# Mutating a minibinder against a transposase zinc-finger protein

The target was the transposase IS204/IS1001/IS1096/IS1165 zinc-finger domain-containing protein from Syntrophobacterales bacterium CG_4_8_14_3_um_filter_49_14.

Target sequence: MQLKTILNRVQKHSSFVYTDVRFVEGDPDEIEIDIRPRRGSRATCSGCGRRGASYDTLPARRFQFVPLWGILVFFVYPMRRVDCRRCGVTVEQVPWAEGKSPITTSYAWFLAG

Starting minibinder: GDEEEIEEMLEEMKEELSEIIKEVAEEGGNKEAAKEVIKAILKLLKEYKNSDYGDELKAIAASVIIELASLAKNN

The two are predicted to dock like this:
Amino acid sequence: MQLKTILNRVQKHSSFVYTDVRFVEGDPDEIEIDIRPRRGSRATCSGCGRRGASYDTLPARRFQFVPLWGILVFFVYPMRRVDCRRCGVTVEQVPWAEGKSPITTSYAWFLAG
Amino acid sequence: GDEEEIEEMLEEMKEELSEIIKEVAEEGGNKEAAKEVIKAILKLLKEYKNSDYGDELKAIAASVIIELASLAKNN
């Protein structure tokens, strides 16, 4: 599988960008990947799925992704809240995690399998 | 110039990573080699963070790490 094909597959979220990667030496080693909304993107209401106006931005959360052979991998993302006409002020739904889960959907699948 | 040298280095790195990813996908992988290559990529990020290619290198590094982790979970 060519790296170009792999990179094309990894671009999964047109509304988000990866803005930094950090390696943290430890036992175990960790990698943090910063994610930020693409400029101009609207947040998705977690209550109804409609896009809405941004209300504010919460402090960054860490979401544990699938570990890479003994290296822990985290997404670091400051969740937006949405001023949803139907649901009121709600936390946005992001494509890599469900609800208040501190792990990504991909890692949840890994743990279940 | 320096720009051309960095671009060549990025292409060589992409090719090497592609071979390791292929090995992981086909044979259960050479995870120690992949781990060392990832550490080398992260070292390059630190070295070139202020260059004209710093942001591109960050996006490449993130994408490669995510794909390798996804492949590793299937093996």

All structures and binding outcomes here are computed predictions, not experimental measurements.

## 1. Leu42 to Met and Ala69 to Phe

Mutating the binder's Leu42 to Met and Ala69 to Phe was expected to reduce affinity. Leu42, in helix 2, had rested against the target's Val21, Phe23 and Ile31, and Ala69, in helix 3, against its Phe65 and Leu68. The variant could not be placed reliably. A phenyl ring may have crowded the space around position 69, but this trial did not separate the mutations. The starting design remained the running best.

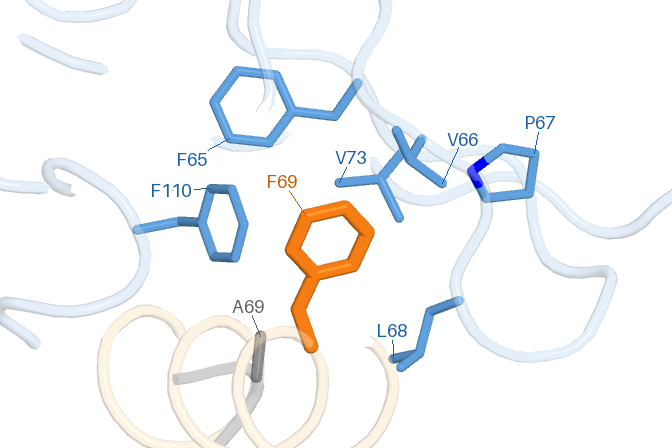
Ala69 to Phe, with the old side chain in gray, the new in orange, and target residues including Phe65, Val66 and Leu68 in blue. Dashes in these pictures mark polar contacts in a single prediction; the text follows the consensus of the predictions, so the two can differ.

## 2. Lys31 to Ile and Lys35 to Glu

With Lys31 to Ile and Lys35 to Glu, both in helix 2, the design was less likely to bind, by the model. The lysines had lain against the target's Trp69 and Ile71, respectively, and no dependable complex emerged without them. Losing positive charge near the target's acidic Asp29 was a possible cause. Neither mutation was kept.

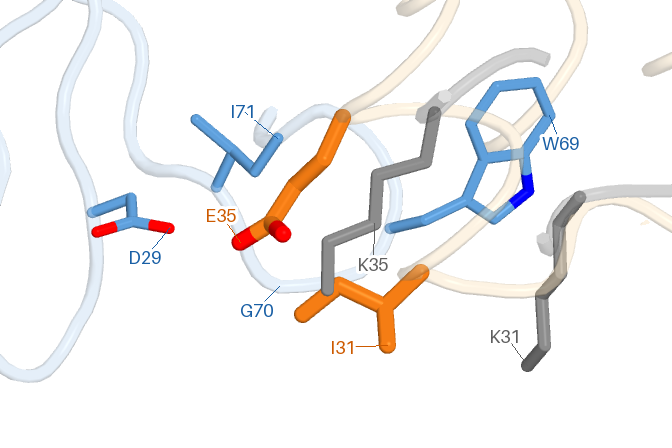
Lys31 to Ile and Lys35 to Glu, with target Asp29, Trp69, Gly70 and Ile71.

## 3. Ile65 to Met

Ile65 to Met, alone in helix 3, was expected to reduce affinity and was dropped. The isoleucine had touched Ile31 in a target strand, whereas the variant's placement was uncertain. Since both side chains are hydrophobic, the branched shape of isoleucine probably mattered.

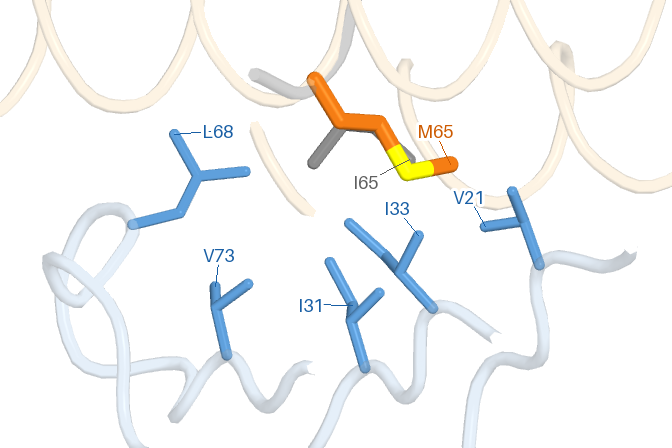
Ile65 to Met, with target Val21, Ile31 and Ile33.

## 4. Ala72 to Met

The model judged binding less likely after Ala72 to Met, so alanine stayed. Near the end of helix 3, its methyl group had sat against the target's Trp69. The variant gave no trustworthy arrangement to inspect, but methionine may have been too long for this space.

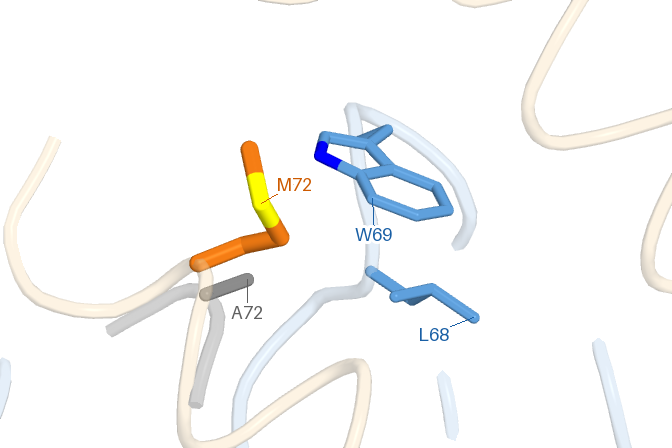
Ala72 to Met, beside target Leu68 and Trp69.

## 5. Ala69 to Leu and Lys73 to Arg

Reduced affinity was expected from Ala69 to Leu with Lys73 to Arg, and the pair was discarded. In helix 3, Ala69 had met the target's Phe65 and Leu68, and Lys73 its Val66 and Phe110. The new contacts could not be assigned with confidence. Leucine may have fitted poorly, as suspected for phenylalanine, although the arginine could equally have been responsible.

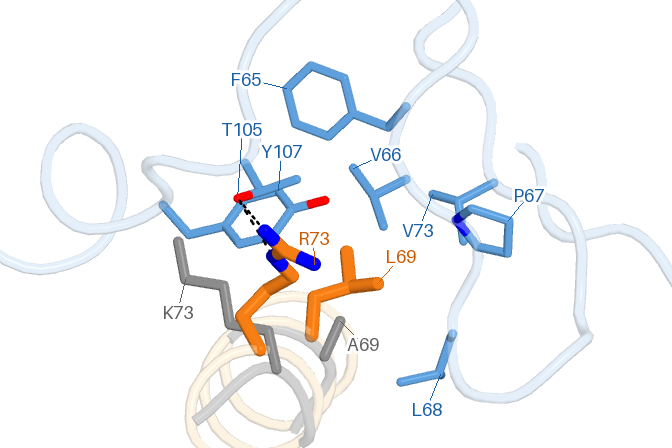
Ala69 to Leu and Lys73 to Arg, with target Phe65, Val66, Leu68 and Tyr107.

## 6. Leu68 to His

Changing the binder's Leu68 to His made it less likely to bind, by the model. This helix 3 leucine had only grazed the target's Leu68 and Trp69, yet its replacement left the binding geometry uncertain. A polar imidazole may have been a poor neighbor for that hydrophobic loop. The starting design was still the running best.

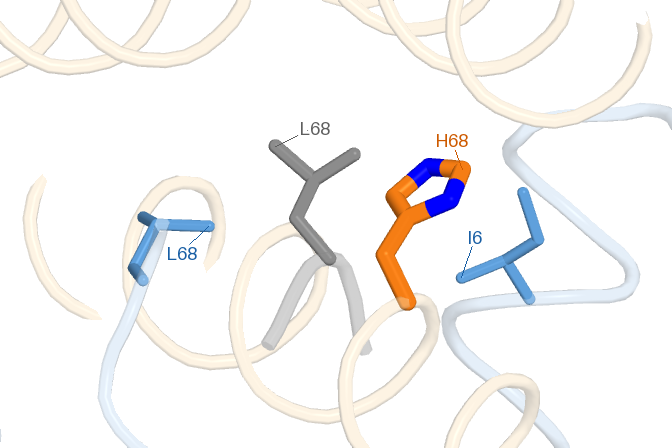
Leu68 to His, overlaid on the earlier design's pose, with target Ile6 and Leu68.

## 7. Lys39 to Arg and Ala69 to Val

Together, Lys39 to Arg and Ala69 to Val were expected to enhance affinity, and the variant became the running best. In helix 2, Lys39 had touched the target's Phe23 and formed a salt bridge with its Asp29; Arg39 paired with target Glu25 instead. Val69 retained alanine's contacts with target Phe65 and Leu68 and added Val66.

The whole binder also shifted. Its Lys31 gained a salt bridge to target Asp29 and contact with Ile71, and its Ala34 reached target Leu68, while its Ile38, Ala62 and Ile66 gave up some packing. A compact hydrophobic addition and rearranged charge pairs may both have helped, but neither mutation could be credited alone.

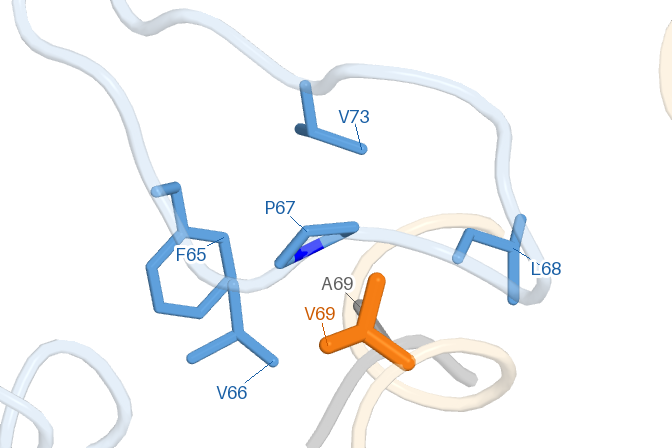
Ala69 to Val, with target Phe65, Val66 and Leu68.

## 8. Gly29 to Trp and Val69 to Met

Gly29 to Trp with Val69 to Met left expected affinity about the same, and neither was adopted. In the binder loop after helix 1, tryptophan settled against the target's Trp69, which glycine had scarcely reached. Met69 exchanged target Val66 for Val73. Among other rearrangements, binder Val24 lost target Trp69, so gains and losses may have cancelled. The apparent tolerance of flexible methionine suggested that size alone did not govern position 69.

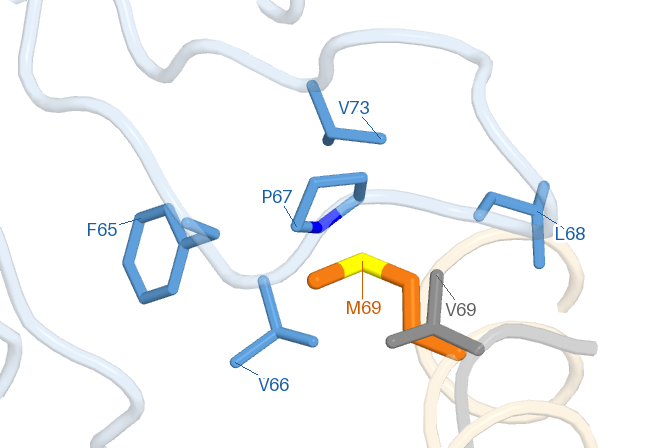
Val69 to Met, with target Phe65, Val66, Leu68 and Val73.

## 9. Lys35 to Arg and Glu67 to Ile

After Lys35 to Arg and Glu67 to Ile, the design was far less likely to bind, by the model, and was set aside. In the running best, Lys35 lay against the target's Phe23 and bridged its Glu25 and Asp29, while Glu67 in helix 3 had no consistent partner. The variant found no convincing placement. Disruption of the lysine's salt bridges was a plausible cause, though a cost from Ile67 could not be excluded.

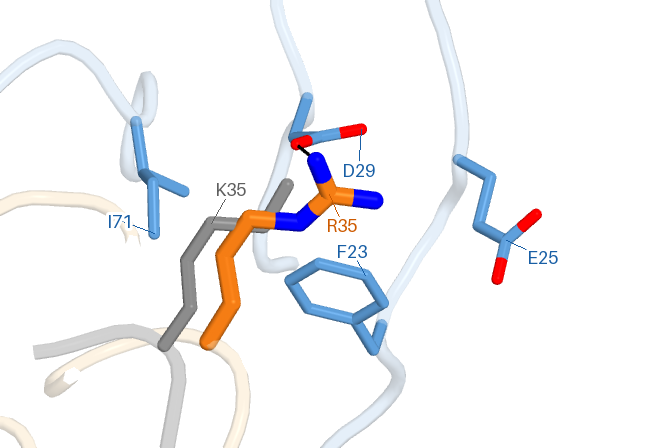
Lys35 to Arg, with target Phe23, Glu25, Asp29 and Ile71.

## 10. Leu42 to Met

Tried by itself, Leu42 to Met was expected to enhance affinity greatly and was carried forward. Leucine had covered the target's Val21 and Phe23, and methionine extended this to Arg22. Binder Arg39 also gained packing against target Glu25, and binder Lys58 formed a salt bridge with target Asp20. The longer, unbranched side chain probably followed the target strand more closely. This cast suspicion on Phe69 in trial 1, although the binder had shifted since then.

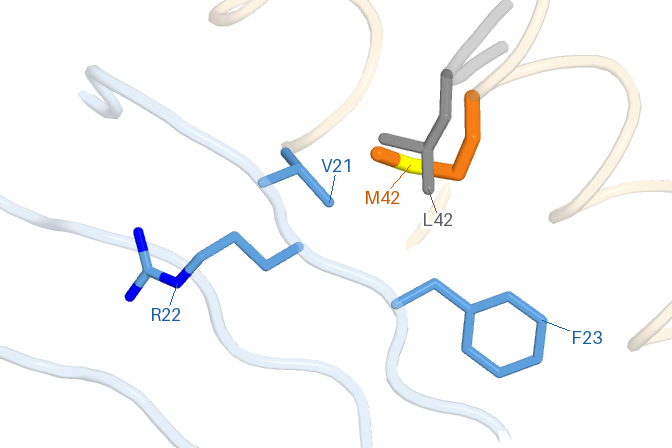
Leu42 to Met, with target Val21, Arg22 and Phe23.

## 11. Ile38 to Lys and Glu56 to Asp

A large reduction in affinity was expected from Ile38 to Lys with Glu56 to Asp, and both were rejected. Ile38, in helix 2, had contacted the target's Phe23 and Ile31. Lysine kept Phe23 but left Ile31 and paired with target Asp29, while binder Lys31 lost its hold on that aspartate and on target Ile71. In helix 3, Asp56 touched target Leu7, where glutamate had had no regular contact. Lys38 may have sacrificed hydrophobic packing merely to take over an existing salt bridge, though its effect was not isolated.

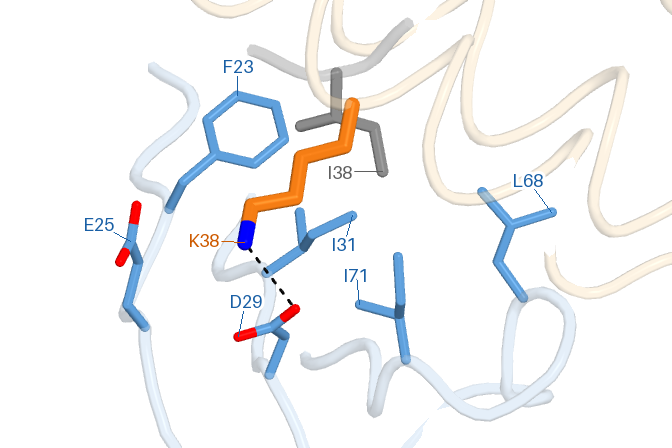
Ile38 to Lys, with target Phe23, Asp29 and Ile31.

## 12. Ser18 to Ala

Ser18 to Ala, in helix 1, made binding less likely by the model and was not kept. Serine had no persistent contact in the running best, whereas alanine met the target's Leu3. Nearby binder residues gained contacts with target Leu3, Lys4 and Asn8, but binder Arg39 lost its packing on target Phe23 and Glu25. Engaging the target's N-terminal segment may have come at the expense of a more valuable patch.

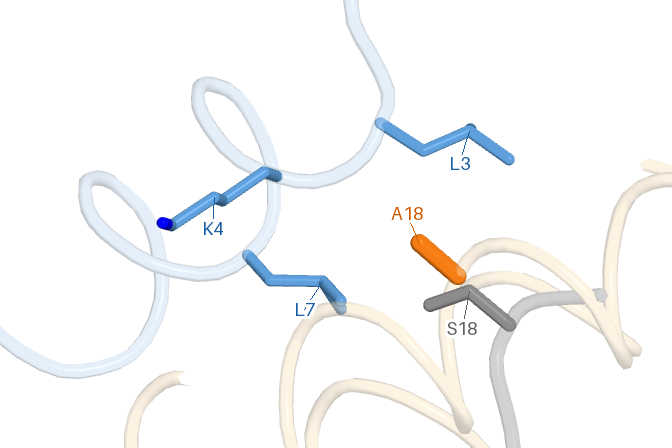
Ser18 to Ala, with target Leu3, Lys4 and Leu7.

## 13. Glu7 to Arg and Asn30 to Ser

The combination of Glu7 to Arg and Asn30 to Ser was expected to reduce affinity, so the running best stood. Binder position 7, in helix 1, had no stable contact in either form, and loop position 30 only brushed the target's Trp69 in both. Binder Arg39 lost some packing on target Glu25, but contacts at the mutated sites did not explain the outcome.

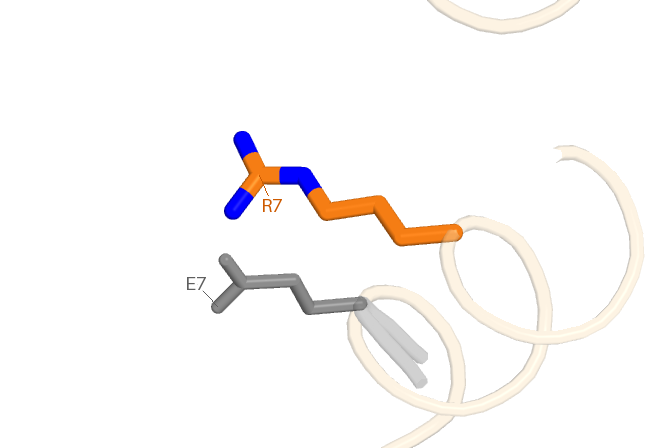
Glu7 to Arg, with the old binder overlaid on the new pose and no target residue near enough to draw.

## 14. Lys31 to Arg and Ser63 to Asn

By the model, a binder carrying Lys31 to Arg and Ser63 to Asn was less likely to bind. Arg31 preserved the salt bridge to target Asp29 and the contact with Trp69, but lost Ile71. In helix 3, Ser63 had skimmed the target's Gln11 and Tyr18, whereas asparagine pressed against its Leu7, Val10 and Tyr18. Either the lost packing or a polar amide among hydrophobic groups could have been costly. Both mutations were dropped.

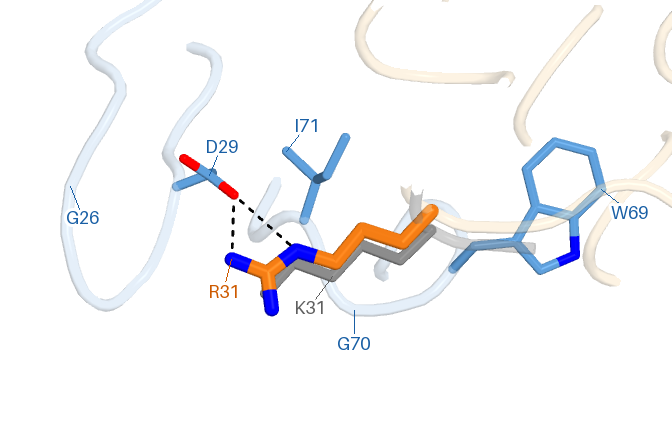
Lys31 to Arg, with target Asp29, Trp69 and Ile71.

## 15. Gly29 to Asp and Leu68 to Phe

Enhanced affinity was expected from Gly29 to Asp with Leu68 to Phe, and both entered the running best. The binder's new Asp29 rested on target Trp69, which glycine had hardly touched. Phe68 contacted target Leu68 and Trp69, as the leucine by then did, while binder Val69 lost target Leu68. An aromatic ring may have complemented this hydrophobic loop better, but the benefit could have come from either mutation.

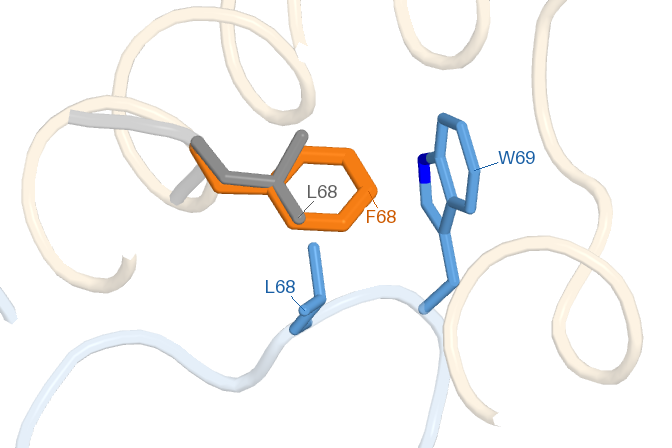
Leu68 to Phe, beside the target's Leu68 and Trp69.

## 16. Ser63 to Arg

On its own, Ser63 to Arg was expected to reduce affinity, and serine was retained. Serine had made only glancing contact with the target's Tyr18, while arginine lay against Val10 and Tyr18. Binder Val69 regained target Leu68, but binder Asp29 left target Trp69 and binder Lys31 lost packing on target Asp29. Taken with trial 14, this suggested that larger polar side chains suited position 63 poorly.

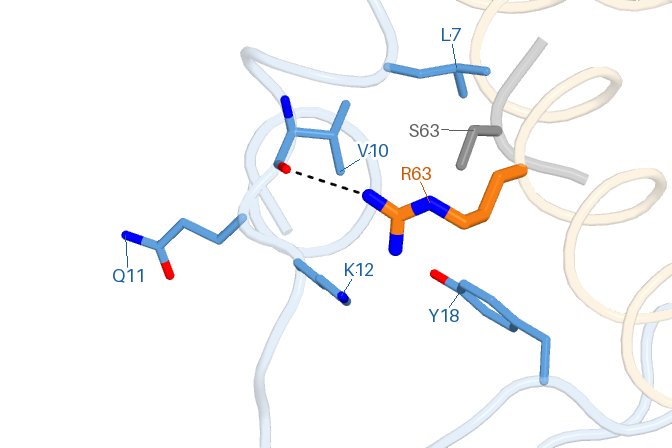
Ser63 to Arg, with target Val10, Gln11 and Tyr18.

## 17. Glu7 to Met and Ala25 to Val

With Glu7 to Met and Ala25 to Val, both in helix 1, the design was about as likely to bind as before, by the model. Position 7 still lacked a lasting partner. Val25 turned alanine's marginal contact with target Trp69 into fuller packing, perhaps adding little because that ring was already well covered. The running best was unchanged.

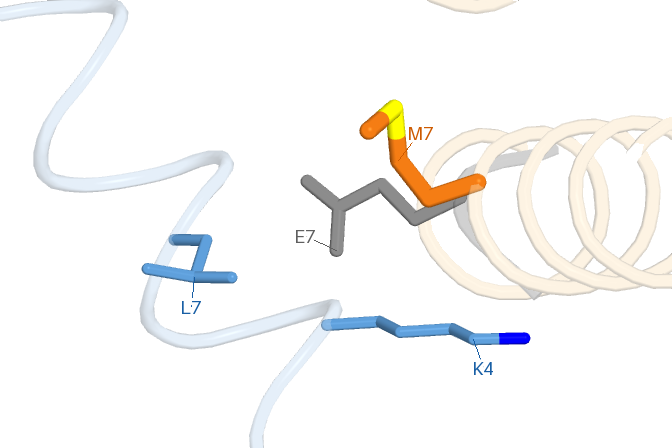
Glu7 to Met, with target Lys4 and Leu7.

## 18. Glu7 to Gln and Ala72 to Val

Expected affinity was essentially unaltered by Glu7 to Gln with Ala72 to Val, and neither was taken forward. Gln7, like glutamate, made no sustained contact. Val72 kept target Trp69 and added Leu68, which binder Val69 also regained, but binder Phe68 lost Trp69. Packing around the target loop seemed simply to have been redistributed.

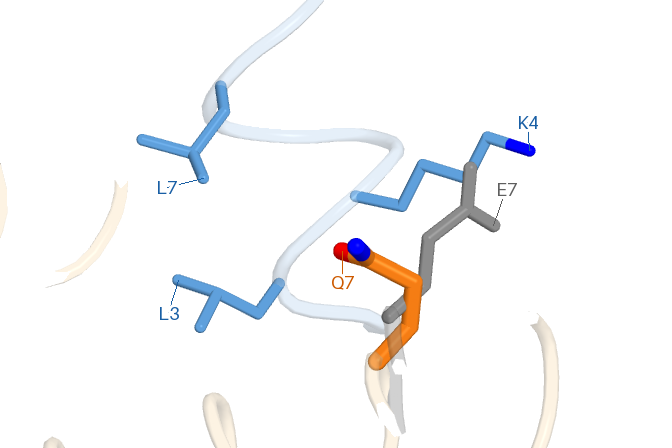
Glu7 to Gln, with target Leu3, Lys4 and Leu7.

## The final design and what the target favors

The overall best design came from trial 15 and was far more likely to bind than the start, by the model. It carried Gly29 to Asp, Lys39 to Arg, Leu42 to Met, Leu68 to Phe and Ala69 to Val, and its interface was predicted with confidence.

Final minibinder: GDEEEIEEMLEEMKEELSEIIKEVAEEGDNKEAAKEVIRAIMKLLKEYKNSDYGDELKAIAASVIIEFVSLAKNN

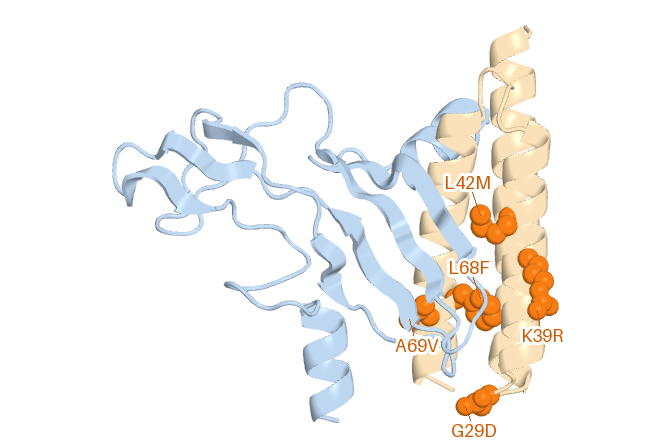
The final complex, with the target in pale blue, the binder in pale orange and side chains that differ from the start as orange spheres.

The predictions favored hydrophobic cover for the target's strands. Binder Met42, the clearest individual gain, lay along target Val21 to Phe23. Binder Ile38 and Ile65 met target Ile31, and binder Ala62 and Ile66 met target Tyr18. Against the target loop from Phe65 to Trp69, the favored binder combination was an aromatic Phe68, a compact Val69 and small residues at 34 and 72, with Val24 and Asp29 also contacting the tryptophan.

The predictions also favored positive charges opposite the target's acids: binder Lys31, Lys35 and Arg39 around target Glu25 and Asp29, and binder Lys58 at target Asp20. Charge alone did not appear sufficient, since paired mutations that included arginine at binder position 31 or 35 fared worse.

In the binder, the predictions argued against methionine at 65 or 72, histidine at 68, arginine at 63 and alanine at 18. With less certainty, because the mutations came in pairs, they disfavored lysine at 38 and leucine or phenylalanine at 69. Added contacts often brought no predicted benefit when they displaced established ones at the target's acidic patch or at its Trp69.